Designing a minibinder against an AIG2-like domain protein

A loop tyrosine beside a glutamate marks this site on the gamma-glutamylcyclotransferase AIG2-like domain-containing protein from Saprolegniaceae. All structures and binding effects here are computed predictions, not experimental results.

Target sequence: MTAPRLPFFVYGTLMKGFRNYDKHVRGFSSLRFVHDRAYVKRAALYHFEYGYPGLYATASDDCVYGELLTADDPAEYDQLLKDLDALEEYFAPNDPTNEYDRVRVQVHTADGGRIDAWVYYCKIPLENAKERVVSGDWRAYMTPMQQTMFL

Starting binder, 94 residues: MFEDFFERVFEETSKDLTDEERERFYKFVKRFARKFAYLFENADDEDKEEVLELFREFLEEMAEKVKLGYSEEDFYRLYYRFIFEWRKRRRRKQ

Modelled complex:
Amino acid sequence: MTAPRLPFFVYGTLMKGFRNYDKHVRGFSSLRFVHDRAYVKRAALYHFEYGYPGLYATASDDCVYGELLTADDPAEYDQLLKDLDALEEYFAPNDPTNEYDRVRVQVHTADGGRIDAWVYYCKIPLENAKERVVSGDWRAYMTPMQQTMFL
Amino acid sequence: MFEDFFERVFEETSKDLTDEERERFYKFVKRFARKFAYLFENADDEDKEEVLELFREFLEEMAEKVKLGYSEEDFYRLYYRFIFEWRKRRRRKQ
């Protein structure tokens, strides 16, 4: 009854080049990007004041974009899973105190593929969000320098 | 250390509650105490005292609200109100 070692769909501060990737992910020697661009359908992305996002399920056609990563060494994968669950405050299935729920979701890749992945769905009440990230793309949202280069 | 603080604050905040209110309060407090214990264990040493004070303030408000029949969902919303005010000052997930 062992849960499968699915890749992780990361869409925020765990993406390559962001702070929690550097703190929690980068150090694993067997780390591998399955895809550097993937997306989850029927999902909305929100910005919380301190520069991190939350992904929520929605009935709309909106998508959230991110990256698929894993660790090929089983011991490293198990440690990565433990570290990510801790970071996202996922304690157990259906625990009402989870800040994020870890859910198995079929994600989509640019080449038309579909891959089952672990996705962390945010449980923080939306009244705490600063704003919606309409594009669903945290990397693009966090790159304001392209807009300010002409000033 | 968090366990000893929890017991002291629980006794202090539950003094004026009826037996029924105290039982309901304890049930909710146990659930949120785990979240605060987790926050405490993961906080930098310089922030740990502030986490304890945040927990005390939260329990004080819970004790007032349990008399009003607040549901578990109401307390979960209250928890995040406290957490986001604290996070605003500390930028914890930077």
């Amino acid at each position: 009854m062992t849960a499968p070692r699915l890749p992780f769909f990361v869409y925020g501060t765990l993406m390559k080049g962001f702070r929690n990737y550097d703190k929690h992910v980068r150090g694993f020697s067997s780390l591998r990007f399955v895809h550097d661009r993937a997306y989850v359908k029927r999902a909305a992305l929100y910005h919380f004041e301190y520069g991190y996002p939350g992904l929520y399920a929605t009935a709309s056609d909106d998508c959230v974009y991110g990256e698929l990563l894993t660790a090929d060494d089983p011991a490293e994968y198990d440690q990565l899973l433990k570290d990510l669950d801790a970071l996202e405050e996922y304690f157990a299935p259906n625990d009402p105190t989870n800040e994020y729920d870890r859910v198995r979701v079929q994600v989509h890749t640019a080449d038309g593929g579909r891959i089952d992945a672990w996705v962390y769905y945010c449980k923080i009440p939306l009244e705490n969000a600063k704003e919606r990230v309409v594009s669903g793309d945290w990397r693009a949202y966090m790159t304001p320098m392209q807009q300010t280069m002409f000033l | 250390m968090f366990e000893d603080f929890f017991e002291r604050v629980f006794e202090e905040t539950s003094k004026d509650l009826t037996d029924e209110e105290r039982e309901r309060f304890y049930k909710f407090v146990k659930r949120f105490a785990r979240k605060f214990a987790y926050l405490f264990e993961n906080a930098d040493d310089e922030d740990k005292e502030e986490v304890l004070e945040l927990f005390r303030e939260f329990l004080e408000e819970m004790a007032e609200k349990v008399k009003l029949g607040y549901s578990e969902e109401d307390f979960y919303r209250l928890y995040y109100r406290f957490i986001f005010e604290w996070r605003k000052r500390r930028r914890r997930k930077q």

The binder's helix 2 lies against target A86, E89 and D95 to T97, while helix 4 reaches target Y50, E99 and the stretch from I124 to N128. Each trial mutates the best binder so far, called the template.

Trial 1 makes R77L, K88I and R92F on helix 4. R77 touches target P125 and forms a salt bridge with E127, K88 rests on target Y50, and R92 has no steady partner. Predicted affinity falls sharply. The variant cannot be placed reliably, so the lost charge pair is only a possible cause.

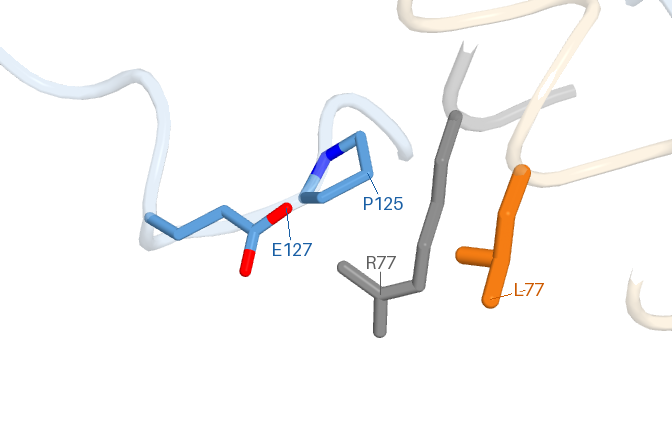
R77L near target P125 and E127, with the old side chain gray, the new one orange and target residues blue. Here and below, any dashes link polar atoms that lie close in one sampled model; the discussion ignores those that don't recur across predictions.

Trial 2 combines Y38F and K88P. On helix 2, Y38 touches target A86 and E89 and hydrogen-bonds to the A86 backbone; K88 meets target Y50. The variant ranks far lower, with no dependable binding geometry. Phenylalanine lacks the bonding hydroxyl and proline tends to disrupt helices, so either could be responsible.

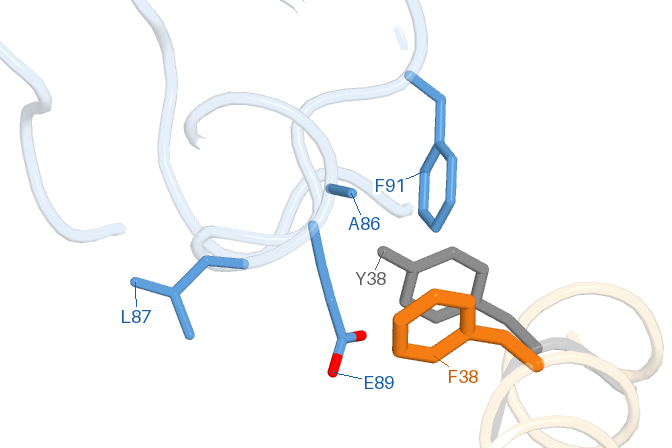
Y38F, laid onto the template's pose, near target A86, E89 and F91.

Trial 3 introduces F84Y and R92E. F84 nestles against target F48, I124 and N128, whereas R92 makes no lasting contact. The modelled interface deteriorates greatly, and its arrangement becomes uncertain. An added hydroxyl may fit poorly at 84, or the glutamate may be repelled by this acidic site.

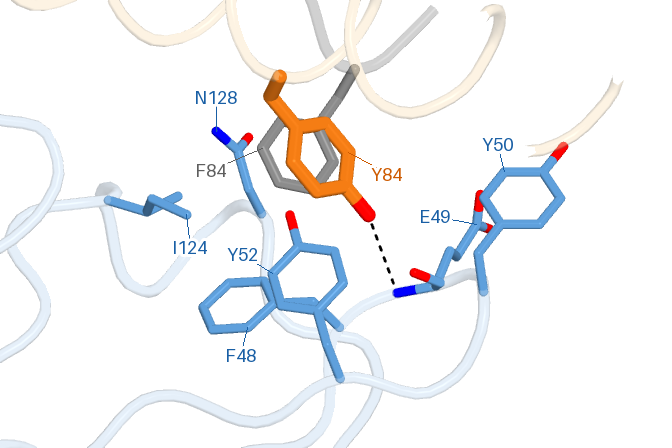
F84Y among target F48, Y50, I124 and N128.

Trial 4 tests E72F, Y80D and R91M on helix 4. E72 grazes target P96, Y80 hydrogen-bonds to target E99 and covers I124 and P125, and R91 lies on target Y50. Predicted affinity is much lower, and no clear pose emerges. Aspartate at 80 plausibly hurts by replacing a ring with negative charge near target E99.

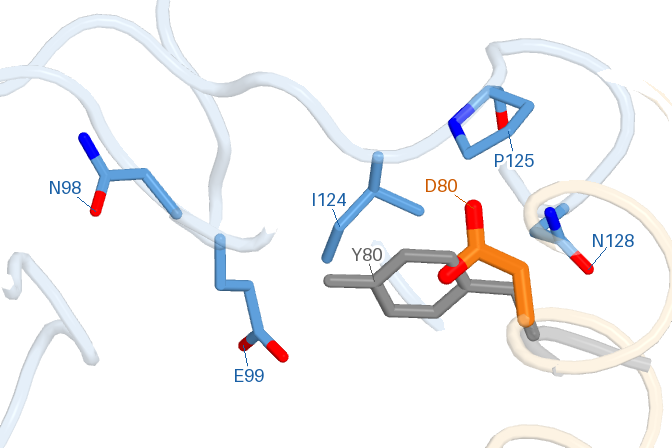
Y80D, laid onto the template's pose, near target E99, I124 and P125.

Trial 5 pairs Y80W with F84V, changing the ring over target E99, I124 and P125 and the ring against target F48, I124 and N128. Predicted affinity rises, and this becomes the template. W80 loses the hydrogen bond but keeps the packing and adds target N98, while V84 touches target N128. Binder K88 gains a salt bridge to target E49, although hydrogen bonds elsewhere are lost. The small valine may make room for the broad indole.

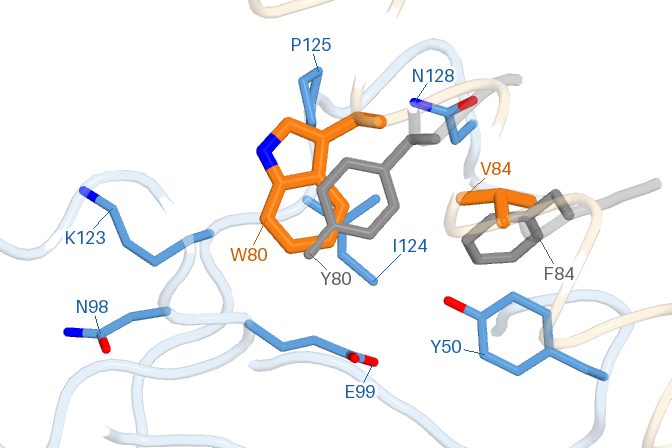
Y80W and F84V with target N98, E99, I124, P125 and N128.

Trial 6 makes R77I and K88M, at residues paired with target E127 and E49, respectively. The variant ranks lower. I77 has no stable contact, while M88 lies against target E49 and Y50. Position 77 seems the likelier cost, since nothing replaces its salt bridge.

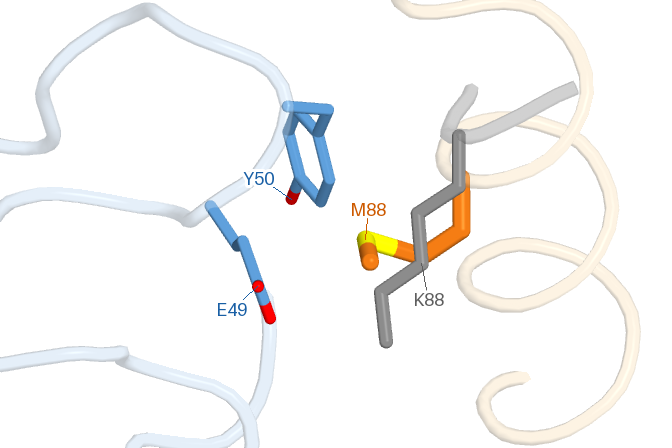
K88M beside target E49 and Y50.

Trial 7 brings R34M and R87T. On helix 2, R34 touches target F91 and pairs with D95; on helix 4, R87 rests on target Y50 and bridges E89 and E99. Predicted affinity falls steeply, and the binder's placement is unresolved. Removing positive charges that face these acids is a likely cause.

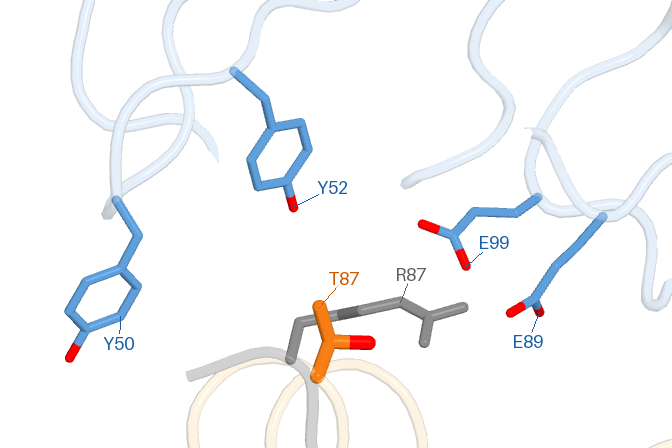
R87T with target Y50, Y52, E89 and E99.

Trial 8 combines R34N, Y38M and R81Y. R34 meets target F91 and D95, Y38 now lies on target E89 and F91, and R81 brushes target N128. The modelled interface deteriorates. N34 disengages, M38 keeps only target F91, and Y81 stays peripheral. A looser fit along helix 2 may explain the result.

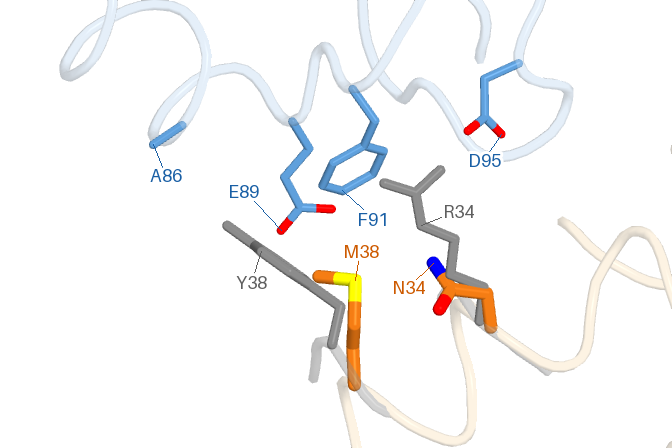
Y38M and R34N near target A86, E89, F91 and D95.

Trial 9 tests F32H, R77S and K88H. F32 skims target T97, while R77 and K88 pair with target E127 and E49. Predicted affinity is lower. H32 settles against target P96 and T97, and H88 against target E49, but S77 finds no partner. Suspicion again falls on the missing bridge to target E127.

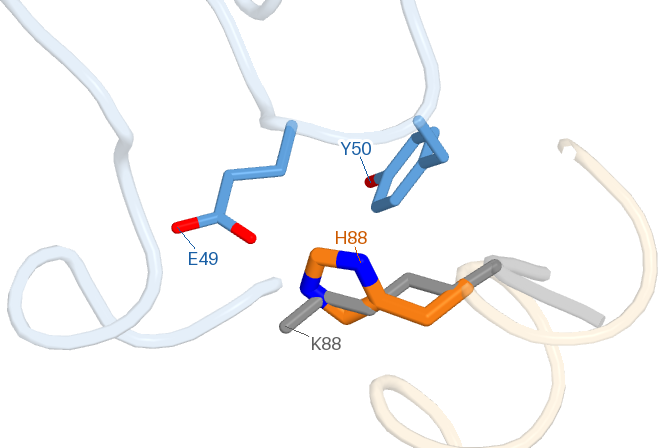
K88H beside target E49 and Y50.

Trial 10 makes Y38W, over target E89 and F91, and R91E, against target Y50. The design ranks lower. Both residues keep those neighbours, and E91 adds a salt bridge to target R19, but binder K35 loses its hydrogen bond to the target's T97 backbone. That loss, or placing an acid near target E49, may outweigh the gain.

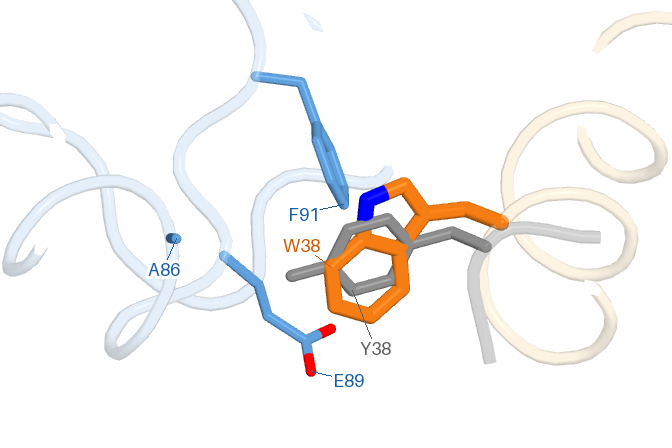
Y38W with target A86, E89 and F91.

Trial 11 introduces A33K, Y38K and R92Y. Only Y38 has steady partners, target E89 and F91. The modelled interface improves, and all three mutations join the template. K38 forms a salt bridge with target E89 and a hydrogen bond to the A86 backbone. Y92 lies against target E49 and hydrogen-bonds to it, while K33 remains free. Either newly bonded residue could account for the gain.

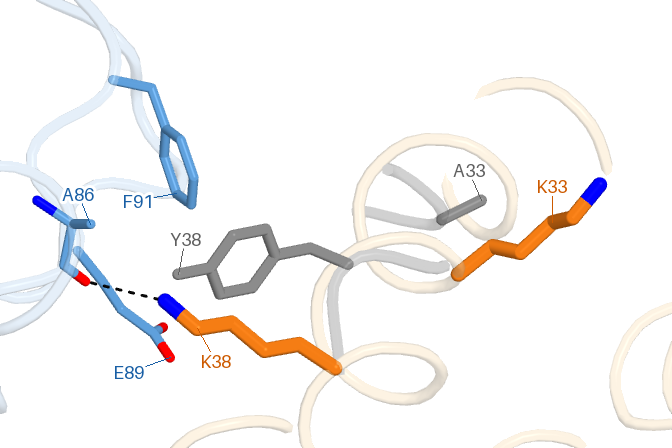
Y38K and A33K, shown with target A86, E89 and F91.

Trial 12 pairs V51F with K88V. V51, on helix 3, has no regular target contact; K88 touches target E49 and forms a salt bridge with it. Predicted affinity is higher, so both mutations are carried forward. V88 still touches target E49, and F51 stays off the interface. Binder K35 gains a bridge to target E99, while binder R34 releases target F91, D95 and T97. The charge at 88 appears dispensable, though the contacts do not reveal which mutation helps.

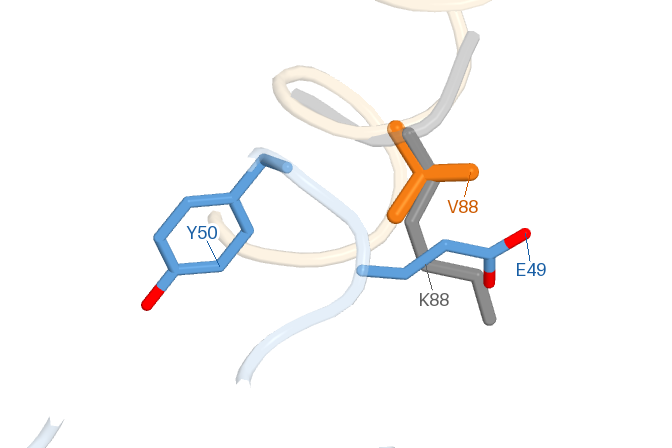
K88V beside target E49 and Y50.

Trial 13 makes K35R and K38E on helix 2. Both lysines pair with target E89, and K35 also with target E99. The variant ranks far lower. R35 retains only the bridge to target E89, and E38 merely grazes target F91. Charge reversal beside an acid is the probable problem, though arginine may also fit less well.

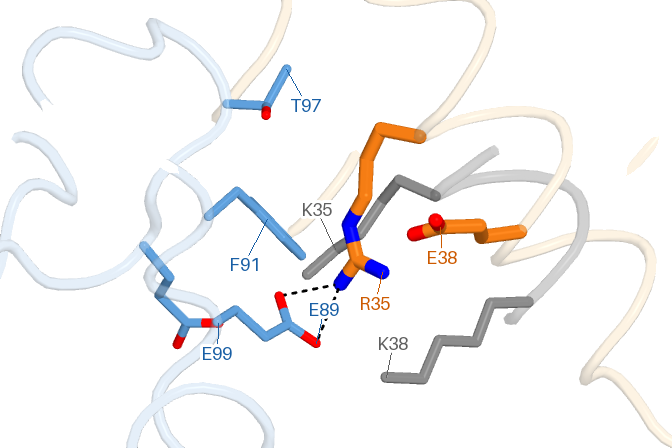
K35R and K38E near target E89, F91 and E99.

Trial 14 combines D47Q, E50V and R91F. Binder D47 and E50, on helix 3, lack steady target contacts; R91 lies on target Y50 and hydrogen-bonds to the E49 backbone. Predicted affinity falls. The phenylalanine keeps the packing but cannot make that bond, and binder R87 loses its hydrogen bond to target Y50. Packing alone may be insufficient at 91.

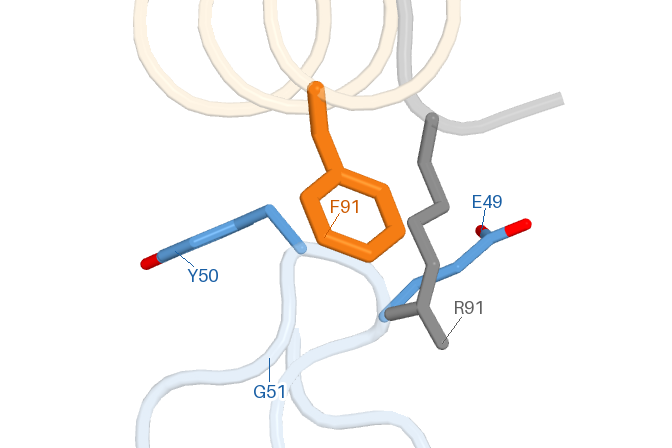
R91F with target E49, Y50 and G51.

Trial 15 tests K35H and W80F. K35 bridges target E89 and E99, and W80 spans target E99, I124 and P125. The modelled interface deteriorates markedly. H35 touches target F91 instead, and F80 reaches only target I124 and P125. Both positions let go of target E99, which likely contributes.

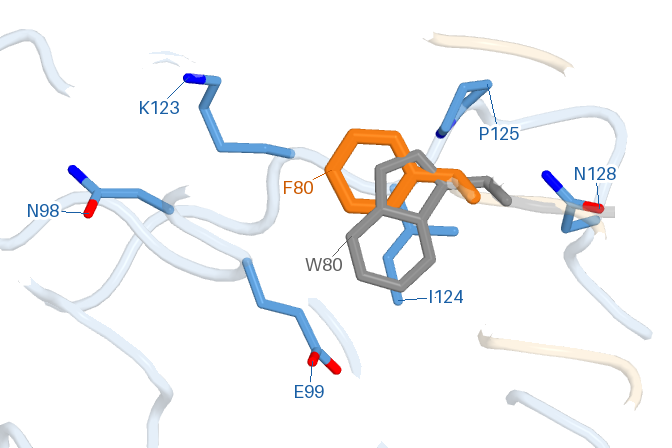
W80F among target E99, I124 and P125.

Trial 16 brings R31W, R81L and R91S. R31 lightly touches target P96 and T97, R81 brushes target N128, and R91 engages target Y50 and the E49 backbone. Predicted affinity is far lower. W31 and L81 remain marginal. S91 still meets target Y50, but the backbone bond disappears, as does binder R87's hydrogen bond to that tyrosine. These losses point to position 91 without isolating it.

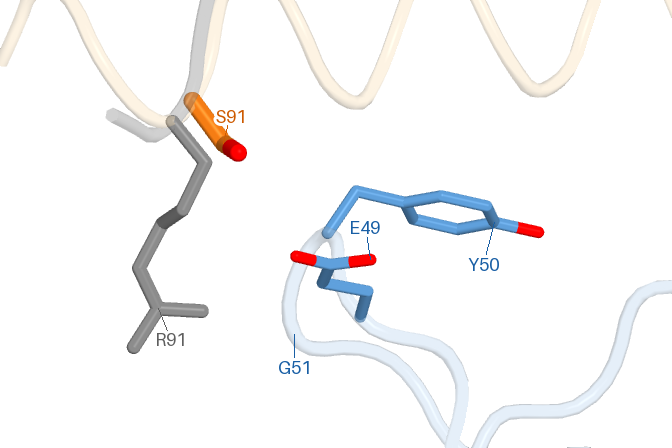
R91S with target E49, Y50 and G51.

The best design comes from trial 12 and ranks far higher than the start. It carries A33K, Y38K, V51F, Y80W, F84V, K88V and R92Y.

Final sequence: MFEDFFERVFEETSKDLTDEERERFYKFVKRFKRKFAKLFENADDEDKEEFLELFREFLEEMAEKVKLGYSEEDFYRLYWRFIVEWRVRRRYKQ

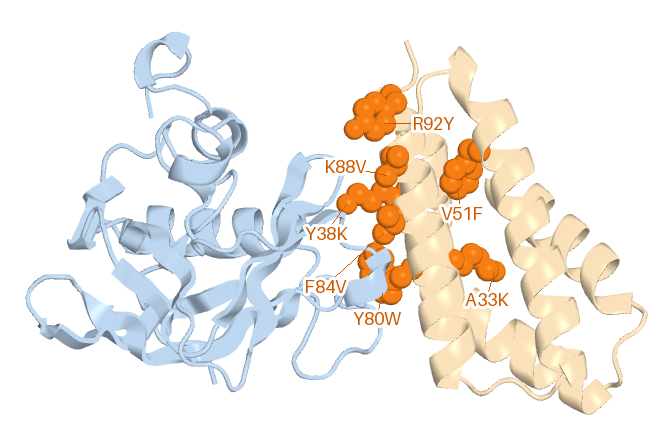
The final complex, with the target pale blue, the binder pale orange and side chains that differ from the start as orange spheres.

The predictions favor a binder that meets this target's glutamates with positive charges: lysines at 35 and 38 for target E89, K35 and R87 for target E99, and R77 for target E127. They also favor a broad aromatic residue at 80, covering target E99, I124 and P125, together with a compact valine at 84. Around target E49 and Y50, the preferred side chains both pack and hydrogen-bond, as binder R87, R91 and Y92 do, while a small hydrophobic residue suffices at 88.

The predictions disfavor acids at binder positions 38 and 80, a smaller ring at 80, proline within helix 4, and replacement of K35, R77, R87 or R91. Because every mutation is tested alongside others, each of these preferences remains an inference.